Scientist: The starting design is a 75-residue minibinder against a DUF47 family protein from Thermoprotei.

The target sequence is: MTYFELLKEVQEITLTHERLLNRLRVELGRFSRGSNNEELVKDLIEDLRYYRRTYINLTNMISKKGVKFNEVRDELYTLLEYNILISLNNELELLTKISKYVREGRMRLIMLEDVLNDIESVNIILNHLSNAIYSTD

The starting binder is: SRKKRYRSQLVELEEFMDELDELHESGAISSDDAEFGKEYLRVYRSFVEKLLKFAERKSGDDDDDDDDDDDDDDD

Predicted starting complex, target first:
Amino acid sequence: MTYFELLKEVQEITLTHERLLNRLRVELGRFSRGSNNEELVKDLIEDLRYYRRTYINLTNMISKKGVKFNEVRDELYTLLEYNILISLNNELELLTKISKYVREGRMRLIMLEDVLNDIESVNIILNHLSNAIYSTD
Amino acid sequence: SRKKRYRSQLVELEEFMDELDELHESGAISSDDAEFGKEYLRVYRSFVEKLLKFAERKSGDDDDDDDDDDDDDDD
Repeated sequence: MTYFELLKEVQEITLTHERLLNRLRVELGRFSRGSNNEELVKDLIEDLRYYRRTYINLTNMISKKGVKFNEVRDELYTLLEYNILISLNNELELLTKISKYVREGRMRLIMLEDVLNDIESVNIILNHLSNAIYSTD
Repeated sequence: SRKKRYRSQLVELEEFMDELDELHESGAISSDDAEFGKEYLRVYRSFVEKLLKFAERKSGDDDDDDDDDDDDDDD
């Protein structure tokens, strides 16, 4: 796999993740205003959970290929930074809101254990990517 | 700093888009290749712009970021 092929794949992963998060954010806003849409929220969480496997594959590919990240490796480094600083943290924010709704009894179709496992999985990916691009040697 | 790097990247992206146009006009690349490259750069630019806004907000001081104290109850 060439550098450009990897870069294009990371860009596509980032765009798809953003689309799922935007949809979830919209539906959570509707839920907070009283919409009866918990089933759709659950479906979106499951889509994110399924899509998270793509992130895991990406982190493994980056580690296995020995891609050297330094701050002058411009586009790929910057896309991974976007994922670390913005995209994955936005996912954690939304999942945390969902866990709060579940703890309060406002959501009854979503199991708290599943959301907490999702949060842990996102944190693991976030830590792995951070180590891949910020660690020294 | 991150802000300086992101701003530099945005300038370089515009230069790259201009270069693709020049290569197309000279016949060195096809119209399809030029447009494919520019579309890729536009998507990448959107992420850099969001990173720059994030970096500016985080380090920009504290001017208008008082939403913690002004809980607007319409949401």

How does it sit?

Colleague: Two binder helices lie against a helical face of the target. On helix 1, R2 and R5 form salt bridges with target E81, while Y6 and Q9 hydrogen-bond to target E81 and T78, respectively. Helix 2 supplies most of the packing, from F36 and Y40 on target F4 to F47, L51 and F54 around target Y82, L85 and I86. These structures and all effects on binding are computed, with nothing measured in a laboratory.

Scientist: The first trial is Y40V. Binder Y40 rests against target F4, L7 and Q11, with a backbone hydrogen bond to Q11. Does the substitution compromise binding relative to the start?

Colleague: No, it's a large predicted improvement. Valine keeps target F4, L7 and the hydrogen bond, and trades packing on Q11 for K8. Binder F16 and L41 now reach target F4, and binder F36 reaches target E5, though binder Y44 loses target L79. The smaller side chain probably lets both helices settle closer. This becomes the template, the best design so far, on which new substitutions are made.

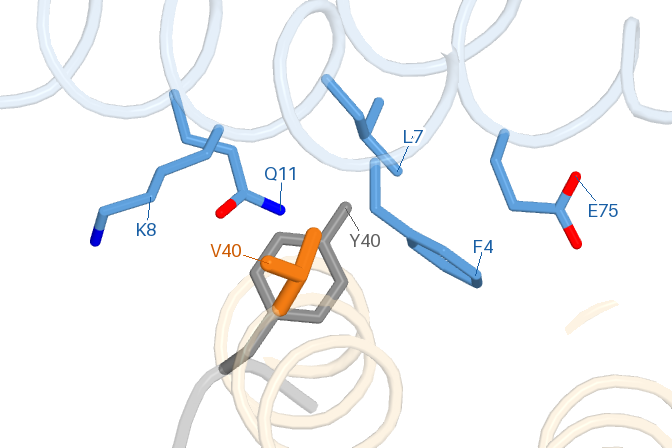
Y40V beside target F4, L7, K8 and Q11, with the old side chain gray, the new one orange and target residues blue. Here and below, any dashes link polar atoms that lie close in one sampled model; the discussion ignores those that don't recur across predictions.

Scientist: Binder Y6 touches target T78 and hydrogen-bonds to E81. If Y6R were the only difference from the template, would binding remain the same?

Colleague: No, it is predicted to decrease. Arginine forms a salt bridge with target E81, and binder Y44 gains a hydrogen bond to target T78, but binder R2 loses target E81 and L85. The new arginine may compete for an acid that already has partners, while giving up the ring's packing.

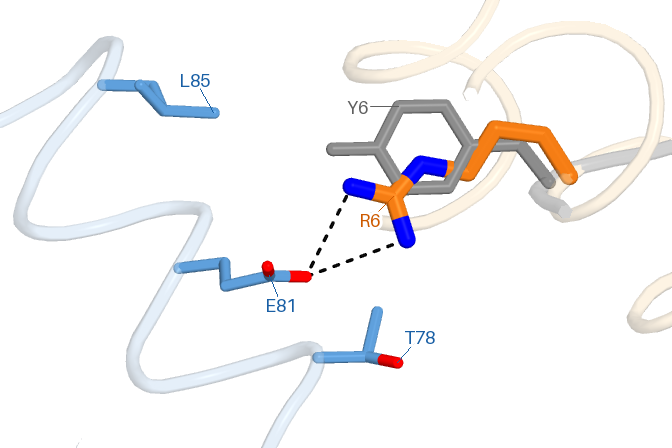
Y6R with target T78, E81 and L85.

Scientist: Binder S8 has no lasting target contact, while V40 sits against target F4, L7 and K8. If S8K and V40I were made together, would binding suffer?

Colleague: Yes, modelled binding would suffer. The lysine finds no partner, isoleucine keeps valine's contacts, and binder F36 loses target E5. Extra bulk at position 40 may spoil the close fit, consistent with tyrosine's poorer showing, but S8K could also contribute.

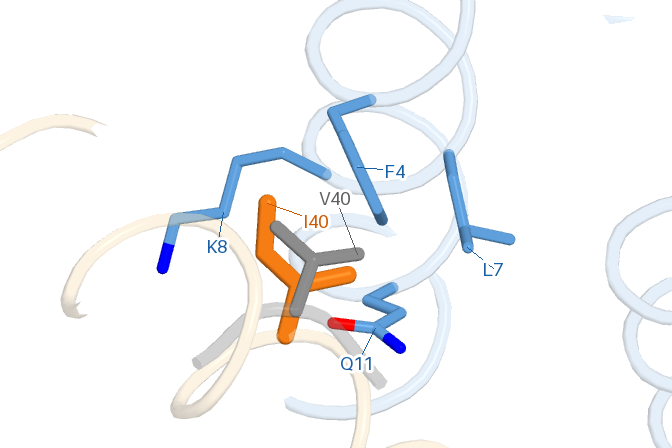
V40I among target F4, L7, K8 and Q11.

Scientist: Binder V43 leans on target Q11. Tell me plainly whether V43T helps or harms binding.

Colleague: Neither, really, in the prediction. Threonine still meets target Q11, although binder F54 loses target L85. Its shape resembles valine's, which probably suffices beside a polar glutamine. The template keeps valine.

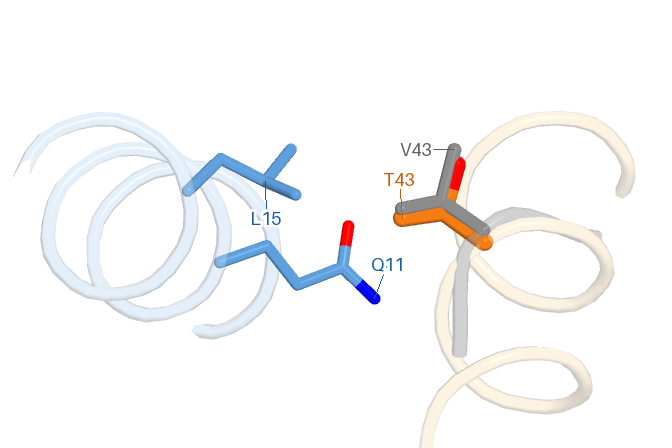
V43T next to target Q11 and L15.

Scientist: Binder D33 only grazes target M1, and D67, in the binder's acidic tail, has no regular target partner. Is binding impaired by D33N with D67P?

Colleague: No, it's predicted to be preserved. Asparagine settles against target M1, and proline stays out of the interface. That added contact at the target's chain end seems to count for little, and neither substitution is kept.

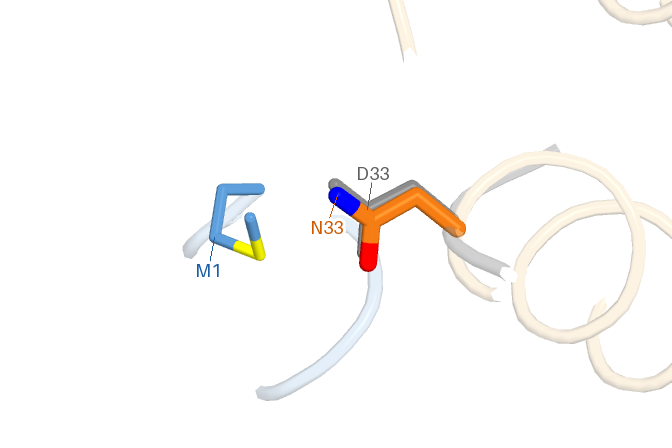
D33N beside target M1.

Scientist: Binder L20 contacts target F4. True or false: relative to the template, L20F would favor binding.

Colleague: False; computed binding is about the same. Phenylalanine also contacts target F4, so a larger hydrophobic group appears to fit without adding anything. Leucine stays.

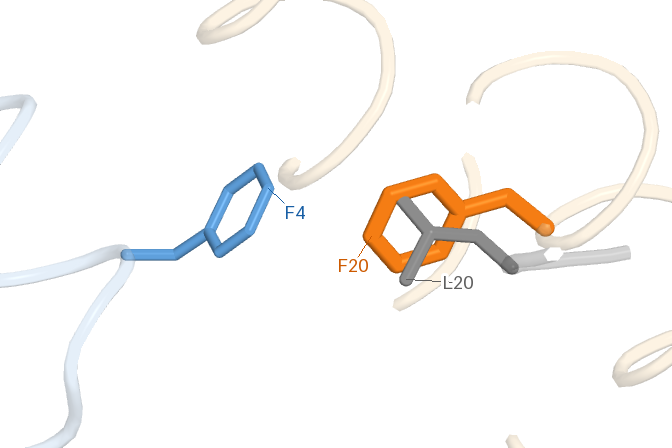
L20F with target F4.

Scientist: Now take L20H with D72E. Binder L20 touches target F4, while tail residue D72 has no settled contact. Does the pair compromise binding?

Colleague: Yes, it compromises predicted binding. Histidine only brushes target F4, and the new glutamate remains unengaged. A more polar residue may suit the hydrophobic surroundings of position 20 poorly, though this trial cannot separate the two substitutions.

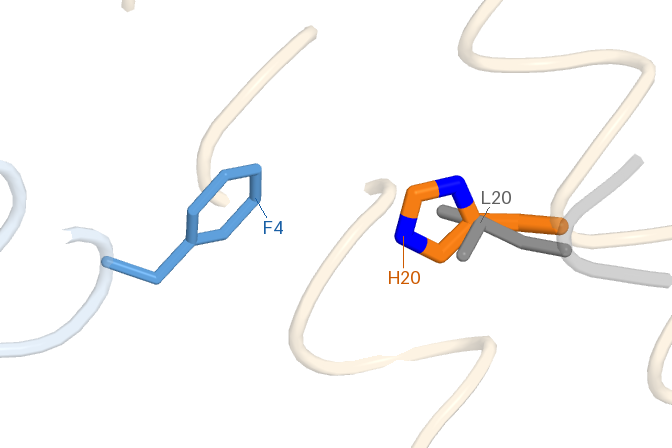
L20H near target F4, with the old binder overlaid on the new pose.

Scientist: Binder R5 forms a salt bridge with target E81, and binder L51 nestles among target T78, Y82 and I86. If R5Q and L51M were the only differences from the template, would binding remain the same?

Colleague: No, it is expected to fall sharply. The binder has no reliable predicted placement, so new contacts can't be described. Glutamine removes a charge, and methionine replaces a branched side chain with a longer, more flexible one. Either or both could be responsible.

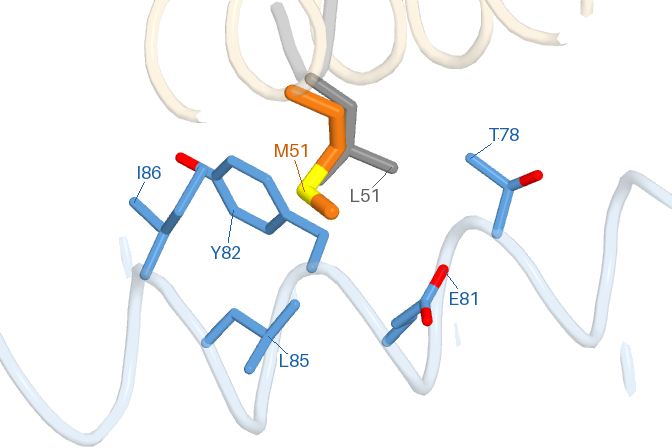
L51M with target T78, E81, Y82, L85 and I86.

Scientist: Binder F36 lies across target F4, E5 and K8. If F36N were made, would binding suffer?

Colleague: Yes, the prediction is that it would. Asparagine holds no lasting contact with the target. A small polar group probably can't replace a ring that covers both an aromatic neighbor and the carbon stems of charged side chains.

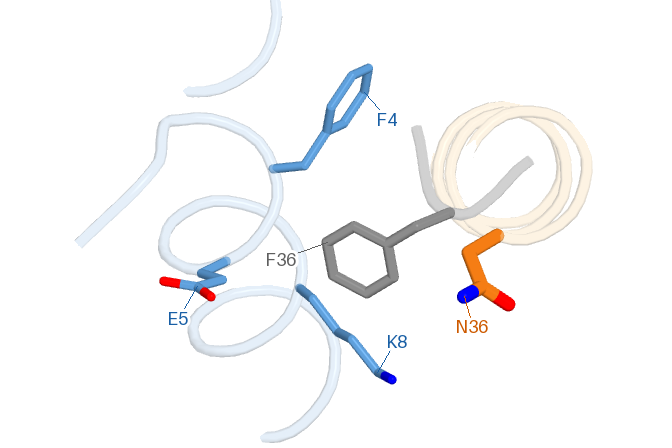
F36N facing target F4, E5 and K8.

Scientist: Return to binder L20, against target F4. Tell me plainly whether L20I helps or harms binding.

Colleague: Neither, as modelled, so the template is unchanged. Isoleucine no longer touches the target consistently, which suggests this contact is dispensable. Hydrophobic character may matter more here, since leucine, phenylalanine and isoleucine all serve.

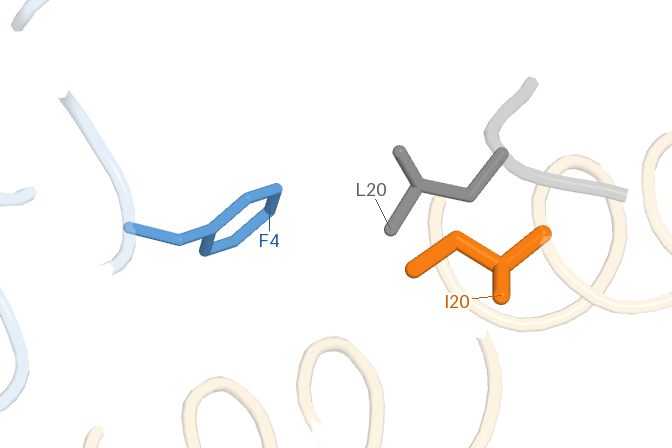
L20I and target F4.

Scientist: Binder Y44 rests on target E75 and T78, and binder L51 on target T78, Y82 and I86. Is binding impaired by Y44H with L51V?

Colleague: No, predicted binding is preserved. Histidine keeps tyrosine's partners, valine retains only target Y82, and binder D33 picks up target M1. Another ring and a smaller hydrophobic residue seem tolerable together, though one substitution might offset the other. Neither is carried forward.

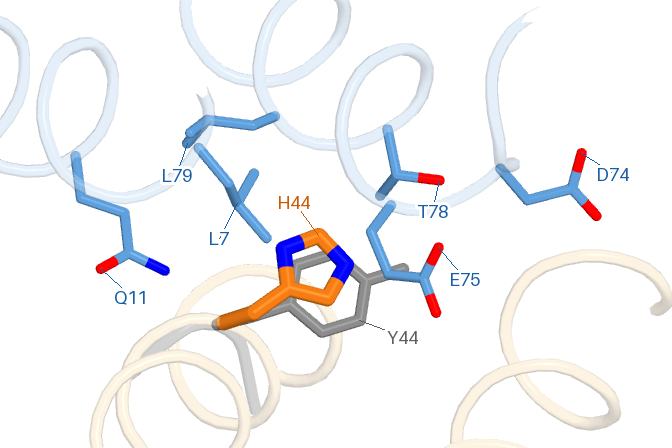
Y44H amid target L7, Q11, D74, E75, T78 and L79.

Scientist: Now L51I alone, replacing that same leucine against target T78, Y82 and I86. True or false: it would favor binding.

Colleague: False; it is predicted to disfavor binding. Isoleucine keeps target Y82 and I86 but exchanges T78 for E81 and L85, and binder R2 loses its salt bridge to target E81. The shifted packing may disturb that pairing. Branching near the backbone is unlikely to be the whole explanation, since valine shares it and is tolerated alongside Y44H.

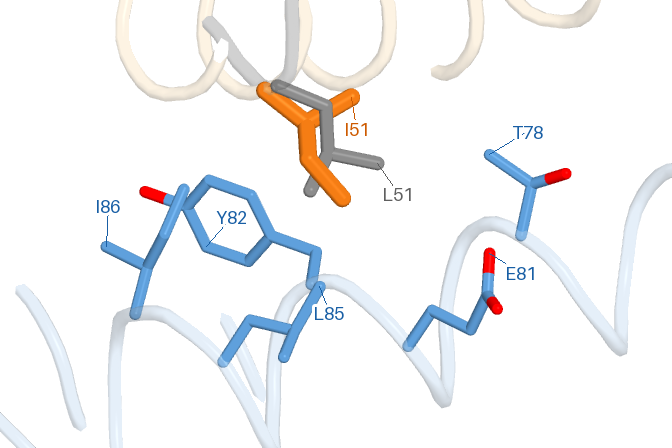
L51I among target T78, E81, Y82, L85 and I86.

Scientist: Binder L41 touches target F4, and binder D75, at the tail's end, has no stable contact. Does L41K with D75T compromise binding?

Colleague: Yes, modelled binding is weaker. Lysine leaves target F4 for a salt bridge with target E75, while threonine stays unengaged. Binder V43 gains target L15, but binder F16, F36 and F47 lose target F4, E5 and Q11, respectively. The bridge probably fails to repay the lost packing, though a tail effect isn't excluded.

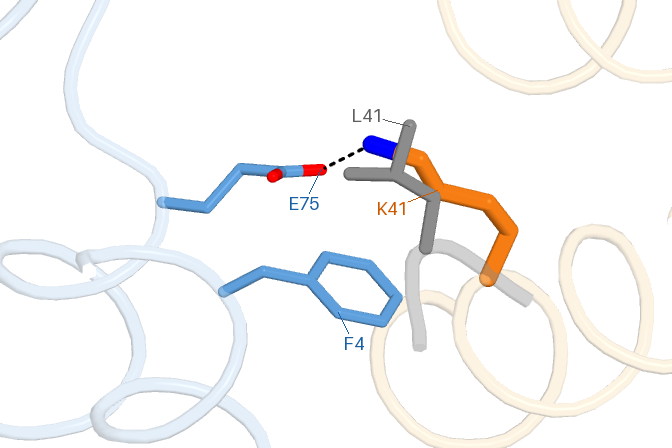
L41K with target F4 and E75.

Scientist: Consider binder F36 again, spanning target F4, E5 and K8. If F36A were the only difference from the template, would binding remain the same?

Colleague: No, it would be expected to decrease. Alanine, like asparagine, fails to engage the target. Since small polar and small nonpolar replacements both fall short, the ring's broad surface is probably what matters.

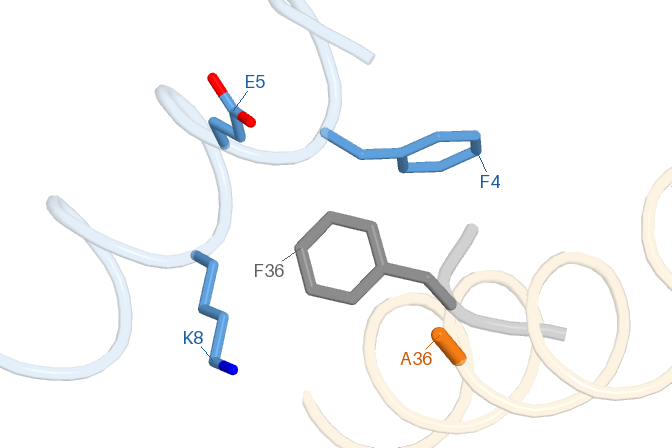
F36A opposite target F4, E5 and K8.

Scientist: Binder Q9 touches and hydrogen-bonds to target T78, and binder E12 lies near target D74, another acid. If Q9K and E12K were made, would binding suffer?

Colleague: No, predicted binding would actually improve, and both join the template. Binder K9 keeps the hydrogen bond, while K12 has no fixed partner. Binder Y44 gains packing with target L7, a backbone hydrogen bond with target Q11 and a hydrogen bond with target T78. Meanwhile, binder R2 loses target E81 and L85, and binder F47 loses target Q11. Relief of repulsion near target D74 is a plausible reason, but neither substitution is tested alone.

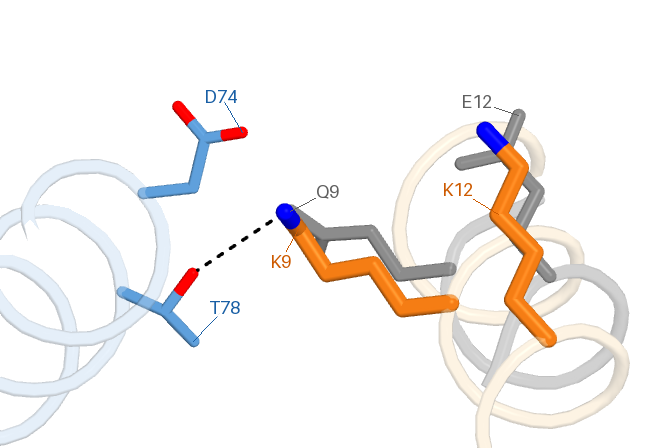
Q9K and E12K near target D74 and T78.

Scientist: In this template, binder L51 sits against target T78, E81 and Y82. Tell me plainly whether L51R helps or harms binding.

Colleague: It harms predicted binding greatly. No dependable bound arrangement emerges, so there are no new contacts to interpret. Despite nearby target E81, a long charged side chain probably fits badly where leucine packs.

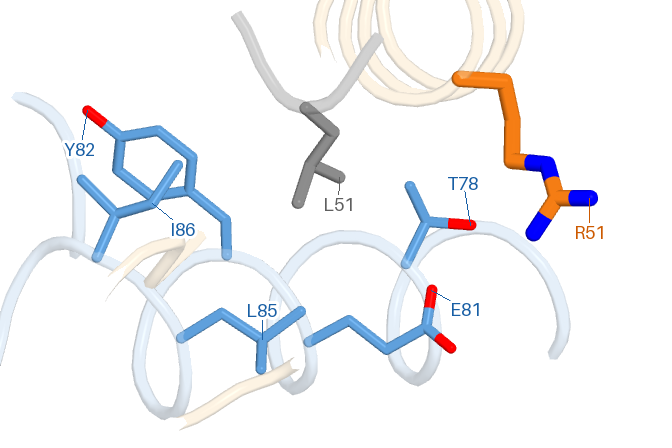
L51R overlaid on the earlier design's pose, with target T78, E81, Y82, L85 and I86.

Scientist: Which design comes out best overall?

Colleague: The one carrying Y40V, Q9K and E12K. It is predicted to bind far better than the start, with a confidently modelled interface.

Its sequence is: SRKKRYRSKLVKLEEFMDELDELHESGAISSDDAEFGKEVLRVYRSFVEKLLKFAERKSGDDDDDDDDDDDDDDD

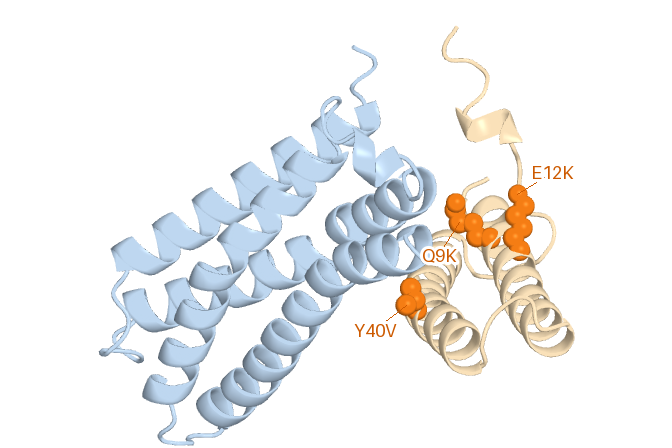
The final complex, with the target pale blue, the binder pale orange and the side chains from Q9K, E12K and Y40V as orange spheres.

Scientist: So what does this target want from a binder?

Colleague: The predictions favor close hydrophobic packing around target F4. On the binder, that means a compact valine at 40, a broad ring at 36, and nonpolar residues at 16, 20 and 41. Farther along, binder V43 and Y44 span target Q11 and T78, while binder F47, K50, L51 and F54 cover the patch around target Y82, L85 and I86. Leucine is the safest choice at 51; positions 16, 47, 50 and 54 are supported by contacts alone.

Along helix 1, they favor R5 and Y6 paired with target E81, and lysines together at 9 and 12, facing the target's D74 and T78 region. They argue against bulk at binder position 40, small residues at 36, isoleucine or arginine at 51, and trading existing packing for a new salt bridge.